Engineer: The target is a cyclic nucleotide-binding domain-containing protein from Gammaproteobacteria, possibly just one domain of it: NIIKTKKPIQKVQTLFKAGHELKSLYAILSGTIKSYTITEQGDEQITGFHLAGDLVGFDAIGTGLHPSFAQALETSMVCEIPFETLDDLSGKMPNMRKQ

The starting binder is a nanobody, numbered sequentially along its chain: QVQLQESGGGLVQAGGSLRLSCAASGNTSSILLRGWYRQAPGKERELVASITRSGITLYADSVKGRFTISRDNAKNTVYLQMNSLKPEDTAVYYCAAFALVPVDPEEGLYEAYFYWGQGTQVTVSS

This is the structural model for those sequences.
């Protein structure tokens, strides 16, 4: 399948936020994305740094909700992959669709 | 094109361990995600574990704490270390890879591929 979605993300912009629905996964084409959670006290807890060639958002598969934030640390370019497209390509991923 | 080759399946007693390997060849630089799926008789294929290029892992609830996915980038190989095996882990295990291949990157045009290996049988006897 052909995907035509190349999306610039500016420094400090988010790809997704904790608690939001899984709609898309993001392949990082360039730049750096930080993933993190926020504690009840308001503190950031970094869960990862993601570079070109990484796929982010996959951690929402089990619940259907993102458990973390994903924020650009620098101007970045991503390819947005609708989850439905990935699900179709894999030929059905029941455990990956836990909602 | 990506080719995937599994190895390491076999017969093992409950409580035992087994390590599966999956070597990738071809256009491996296009791979964003590697993983293992399994299919037991009469059941649908299910995700067991996946790993991103940066090493972020995801596990099915049924295998957490018992299975570990890892990779050796120099060999373009991912591994599934399976410990504390149970009879319900009996299945054909498939290696998988998800790739994005540029068609016209200036126009943001990519082609998505999902590749499968041929499968390796794992049988856990009680």
């Amino acid at each position: 399948n052909i995907i035509k979605t190349k999306k610039p993300i500016q420094k400090v912009q988010t790809l997704f936020k904790a608690g939001h629905e899984l709609k898309s996964l993001y392949a990082i084409l360039s730049g750096t994305i930080k993933s993190y959670t926020i504690t009840e006290q308001g503190d950031e807890q970094i869960t990862g740094f993601h570079l070109a060639g990484d796929l982010v958002g996959f951690d929402a598969i089990g619940t259907g909700l993102h458990p973390s934030f994903a924020q650009a640390l620098e101007t970045s370019m991503v390819c947005e992959i609708p989850f439905e497209t990935l699900d179709d390509l894999s030929g059905k991923m029941p455990n990956m669709r836990k909602q | 094109q990506v080719q995937l080759q599994e190895s390491g399946g076999g017969l093992v007693q409950a409580g035992g361990s087994l390590r599966l390997s999956c070597a990738a060849s071809g256009n491996t630089s296009s791979i964003l995600l590697r993983g293992w799926y399994r299919q037991a008789p009469g059941k649908e294929r299910e995700l067991v574990a996946s790993i991103t290029r940066s090493g972020i892992t995801l596990y099915a609830d049924s295998v957490k704490g018992r299975f570990t996915i890892s990779r050796d980038n120099a060999k373009n190989t991912v591994y599934l270390q399976m410990n504390s095996l149970k009879p319900e882990d009996t299945a054909v295990y498939y290696c998988a890879a998800f790739a994005l291949v540029p068609v016209d990157p200036e126009e943001g045009l990519y082609e998505a591929y999902f590749y499968w290996g041929q499968g390796t049988q794992v049988t856990v006897s009680s």

Analyst: None of these binders has been made or tested, so all structures and binding effects are predictions.

Engineer: Take G to D at position 108, in CDR3, where the glycine forms a backbone hydrogen bond with target T5. Is it true, as my colleague thinks, that this variant is predicted to bind more poorly than the starting baseline?

Analyst: No, predicted binding is comparable. The aspartate forms a salt bridge with target K6, but the bond to T5 goes, so one may offset the other. The baseline stays.

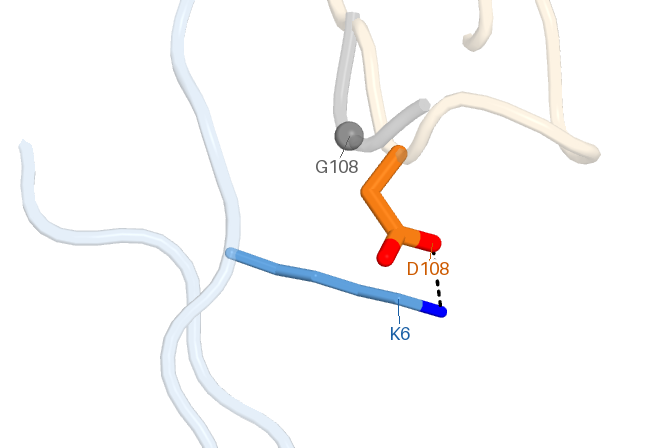
G to D at position 108 with target K6, showing the old side chain in gray, the new one in orange and the target in blue. Here and below, any dashes link polar atoms that lie close in one sampled model; only those that persist from model to model count as bonds in the text.

Engineer: In CDR2, binder R53 rests against target G53. Briefly: R to K at position 53 and predicted binding?

Analyst: Essentially no effect, so arginine remains. Lysine, also long and positive, lies against the same glycine and seems to do the same job.

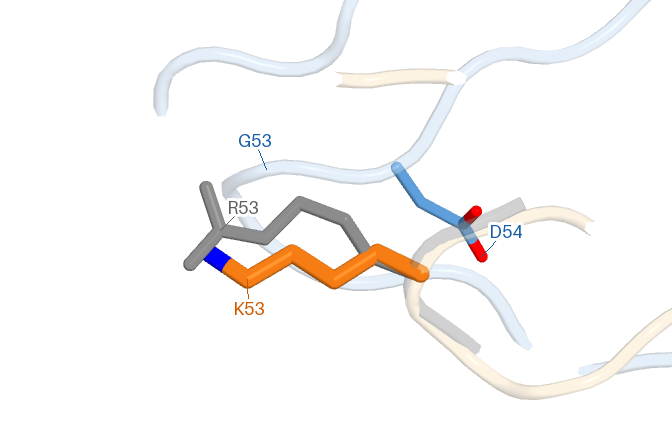
R to K at position 53, with target G53 and D54.

Engineer: Binder L58, also in CDR2, touches target F58. Is L to N at position 58 expected to help or hurt?

Analyst: Neither, and the baseline holds. Asparagine contacts target D59 instead, while binder S50 picks up F58, which may compensate.

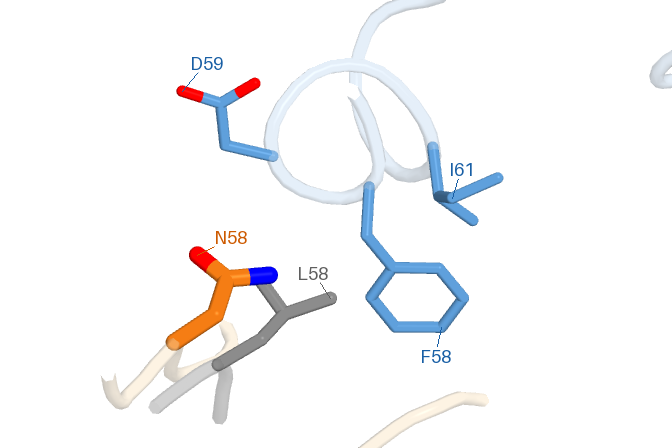
L to N at position 58, with target F58, D59 and I61.

Engineer: Binder E111 in CDR3 lies against target N1 and I2. My colleague expects E to S at position 111 to weaken binding. Do the predictions agree?

Analyst: No, they put it about level, and glutamate stays. Serine only grazes those residues. Elsewhere, binder L58 reaches target I61 and binder S54 loses a hydrogen bond to target D54. The long acidic side chain appears dispensable.

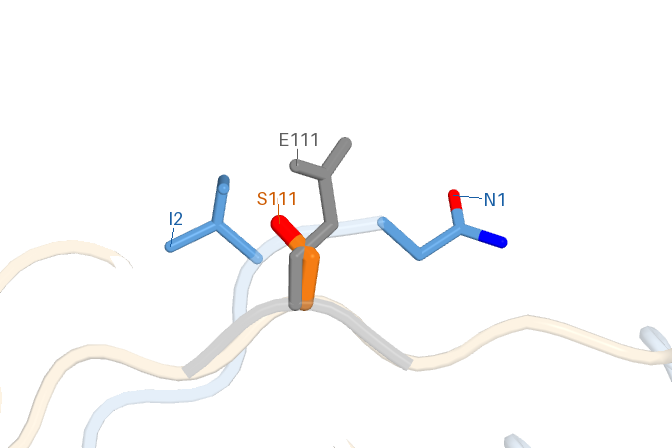
E to S at position 111, with target N1 and I2.

Engineer: Binder S54 in CDR2 makes backbone and side-chain hydrogen bonds to target D54. What does S to F at position 54 do to predicted binding?

Analyst: It impairs it severely and is dropped. No reliable binding arrangement emerges, so I cannot describe new contacts. Plausibly, a bulky ring with no hydroxyl is a poor neighbour for the aspartate.

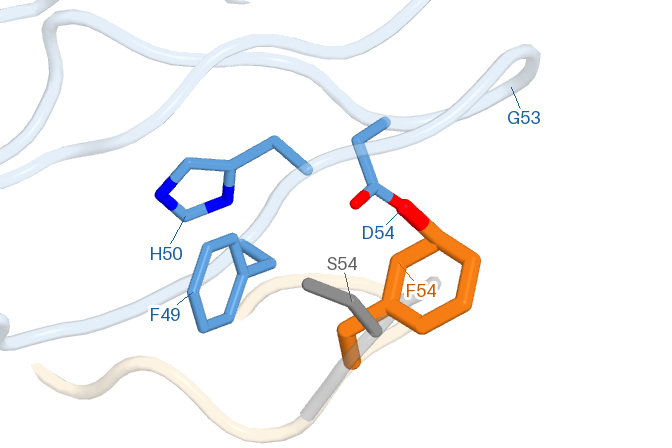
S to F at position 54, with target F49, H50, G53 and D54.

Engineer: Binder F114 in CDR3 sits against target L86, L89 and S90, on a helix. Does F to M at position 114 help or hurt in the predictions?

Analyst: It helps greatly, and this variant becomes the baseline. Methionine keeps L89 and S90 but gives up L86, and binder A112 leaves target I3. Meanwhile, binder Y37 meets target S90, binder L58 meets target I61, and binder R53 hydrogen-bonds to the backbone of target G53. A slimmer, flexible hydrophobic side chain may let the whole face settle better than a rigid ring does.

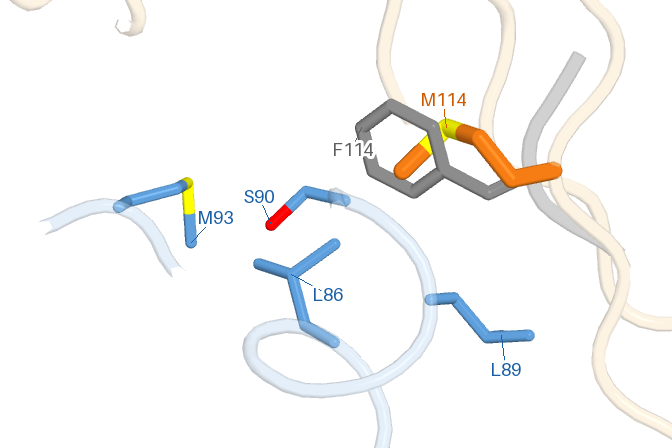
F to M at position 114, with target L86, L89, S90 and M93.

Engineer: Now G to F at position 108, replacing the glycine that bonds to the backbone of target T5. Is my colleague right to expect weaker binding than the new baseline?

Analyst: No, computed binding is similar, and glycine stays. The ring lies against target K6 and M77, while the T5 bond and binder P105's backbone bond to K6 disappear. As with aspartate, side-chain contact seems merely to replace backbone contact.

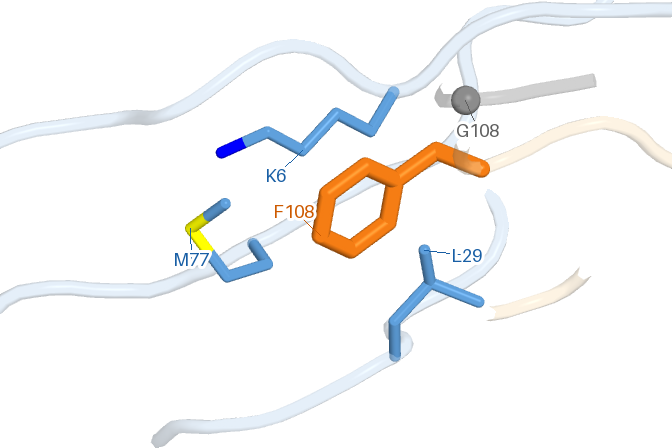
G to F at position 108, with target K6, L29 and M77.

Engineer: Binder L32 in CDR1 nestles against target A27, G53 and L55. Briefly: L to Q at position 32 and predicted binding?

Analyst: It impairs it badly, so leucine is retained. The variant has no dependable placement on the target. The likely problem is putting a polar amide on a nonpolar strand surface, where it would shed water with few hydrogen-bond partners in return.

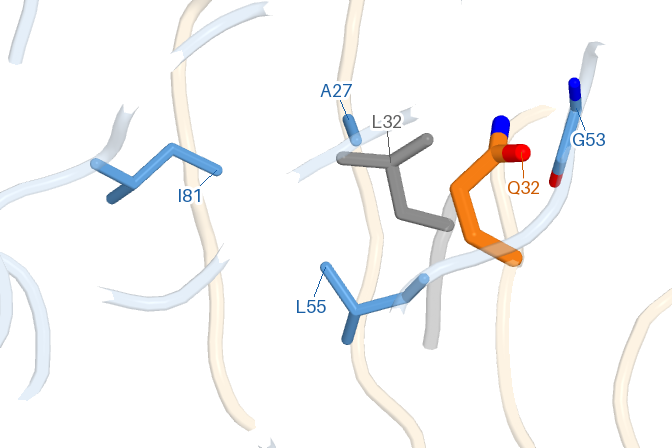
L to Q at position 32, with target A27, G53, L55 and I81.

Engineer: In this baseline, binder L58 touches target F58, I61 and M96. Should we expect L to E at position 58 to help or hurt?

Analyst: It is predicted to hurt a great deal, and is set aside. Glutamate just brushes target D59 and the binder shifts. Binder F98 gains target L55, but binder L32, Y110 and M114 lose target A27, C79 and S90, respectively. Neutral asparagine is tolerated on the earlier baseline, so I suspect the negative charge, beside an aspartate and a hydrophobic patch.

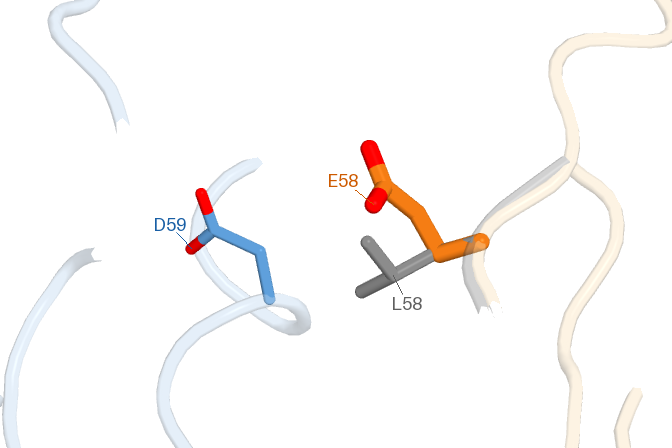
L to E at position 58, with target D59 and the old binder laid onto the new pose.

Engineer: Next is S to R at position 54, replacing the serine that hydrogen-bonds to target D54. My colleague thinks predicted binding will be poorer. Is that so?

Analyst: Yes, it is, and serine stays. Arginine forms a salt bridge with D54, touches target L51 and bonds to the backbone of target F49, but binder L32 loses target A27. Given phenylalanine's result too, bulk here may disturb the neighbouring fit even when the charges match.

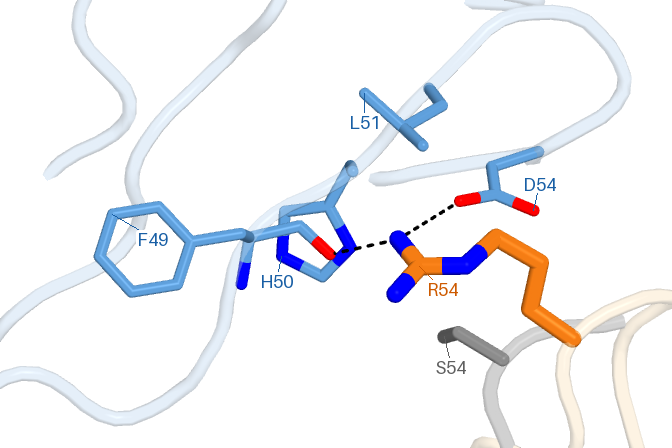
S to R at position 54, with target F49, H50, L51 and D54.

Engineer: Binder A112 in CDR3 has a backbone hydrogen bond with target N1. What is the predicted effect of A to P at position 112?

Analyst: It improves binding, and joins M114 in the baseline. Proline gives up that bond but fits against target I3 and T85. Binder Y110 gains contact with target T5, while binder P105 loses its bond to target K6. The compact ring probably fills the space well, and may also steady the loop.

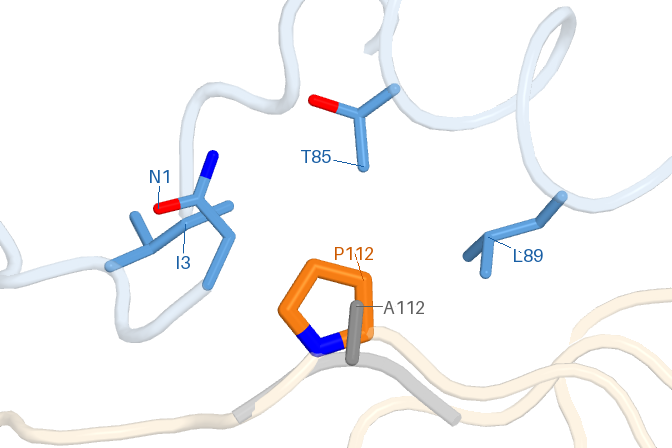
A to P at position 112, with target N1, I3, T85 and L89.

Engineer: Nearby, binder Y110 pairs its backbone with target I3 and lays its ring on target T5 and L29. Does Y to A at position 110 help or hurt predicted binding?

Analyst: It hurts, so tyrosine is kept. The I3 bond survives, and binder E106 and G108 gain backbone bonds to target K6 and T5, respectively. Those apparently cannot replace the lost ring contacts.

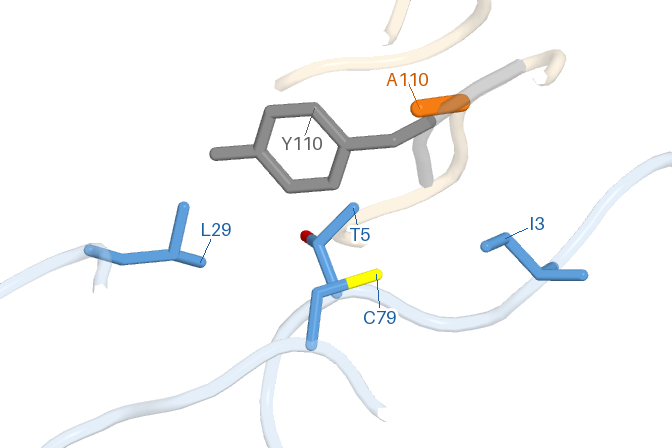
Y to A at position 110, with target I3, T5, L29 and C79.

Engineer: Consider S to R at position 54 with P112 now present, and the serine still bonded to target D54. Is it predicted to bind more poorly, as my colleague thinks?

Analyst: Yes, your colleague's view matches the prediction, and the baseline is unchanged. The salt bridge to D54 forms again, and binder V103 and E107 gain contacts with target I2 and K4. However, binder L32 loses target L55, and binder R53 loses its bond to target G53. This again suggests that a large residue unsettles its neighbours.

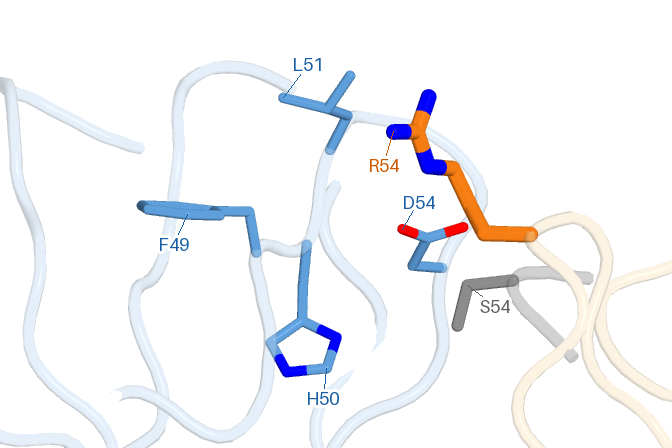
S to R at position 54 in the P112 baseline, with target F49, H50, L51 and D54.

Engineer: Binder L33 in CDR1 covers target L55 and F58. Briefly: L to T at position 33 and expected binding?

Analyst: It impairs it, so leucine stays. Threonine reaches only F58, and the binder repositions. CDR2 gains contacts with target D54 and G48 but loses its bond to target G53 and binder T52's contact with F58, while binder Y37 leaves target S90. Threonine is probably too short and polar to span both hydrophobic residues.

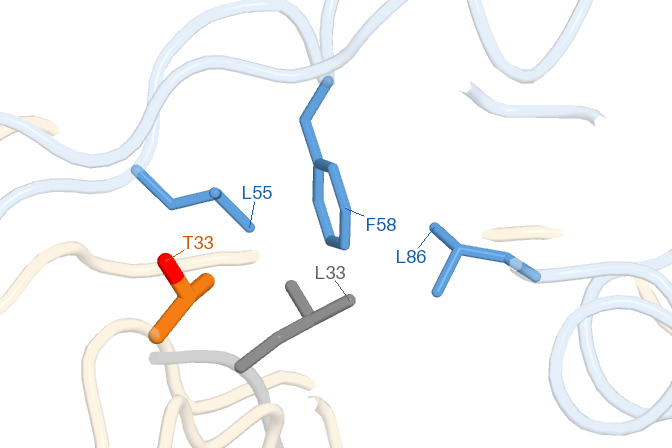
L to T at position 33, with target L55, F58 and L86.

Engineer: Binder P112 sits against target I3 and T85. Is P to R at position 112 predicted to help or hurt?

Analyst: It hurts sharply, and proline is retained. Arginine keeps both contacts, restores the backbone bond with target N1 and hydrogen-bonds to T85. Binder L33 and Y37 also gain target L89 and D88, respectively. Yet binder Y37, M114 and W116 all lose target S90. The long side chain may disturb the fit along the helix, outweighing the extra bonds.

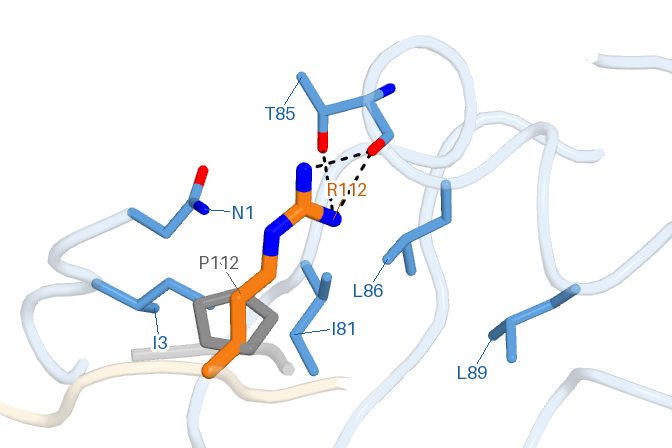
P to R at position 112, with target N1, I3, I81, T85, L86 and L89.

Engineer: Binder L58 currently contacts target F58 and I61. My colleague expects poorer binding from L to Y at position 58. Is that the prediction?

Analyst: No, predicted binding is comparable, so leucine remains. Tyrosine keeps both contacts and adds target G62, while binder R45 and W116 reach target M96 and M93, respectively. The contacts do not explain why this brings no gain, but the position evidently accepts varied neutral residues.

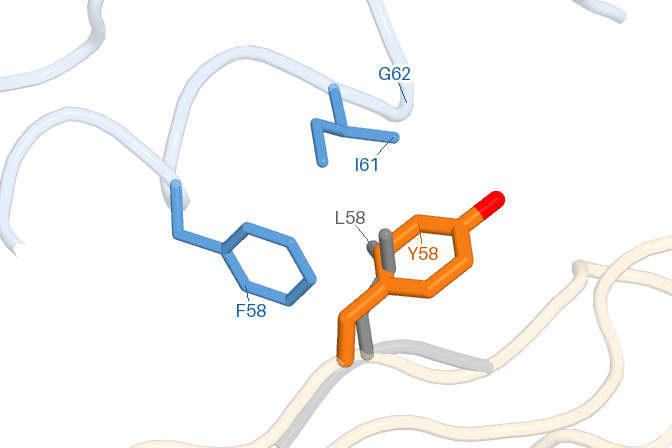
L to Y at position 58, with target F58, I61 and G62.

Engineer: Which design is best overall?

Analyst: The one with two substitutions, F to M at position 114 and A to P at position 112. It is predicted to bind far better than the start, with a confidently modelled interface: QVQLQESGGGLVQAGGSLRLSCAASGNTSSILLRGWYRQAPGKERELVASITRSGITLYADSVKGRFTISRDNAKNTVYLQMNSLKPEDTAVYYCAAFALVPVDPEEGLYEPYMYWGQGTQVTVSS

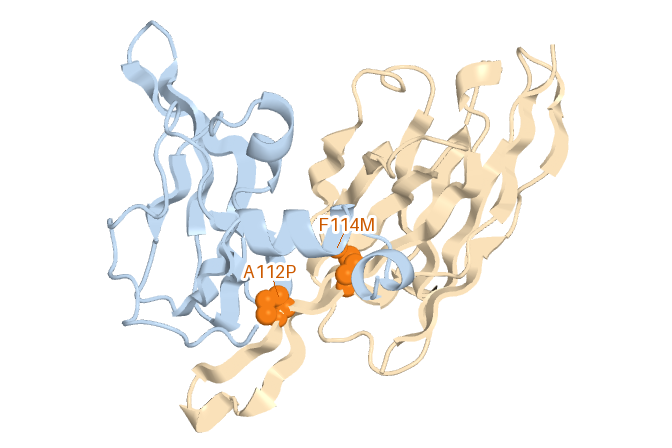
The whole final complex, with the target in pale blue, the binder in pale orange and the side chains that differ from the start as orange spheres.

Engineer: What does this target want from a binder?

Analyst: The predictions favor hydrophobic coverage of its strands and helices. That means leucines at binder positions 32 and 33 over target A27, L55 and F58, and flexible methionine at 114 against target L89 and S90. Binder F98 and L100 add to that coverage around target I81, though no variant probes them.

Along the target's N-terminal stretch, they favor backbone pairing with CDR3, tyrosine's ring at binder position 110 over target T5 and L29, and compact proline at 112 against target I3 and T85. Target D54 is best met by the small hydroxyl side chain of binder S54.

Binder positions 53, 108 and 111 tolerate the substitutions tried, as does 58 when it stays neutral. The predictions argue against polar replacements at 32 and 33, removing the ring at 110, negative charge at 58, and bulk at 54 or 112, even when it brings a new salt bridge or hydrogen bond.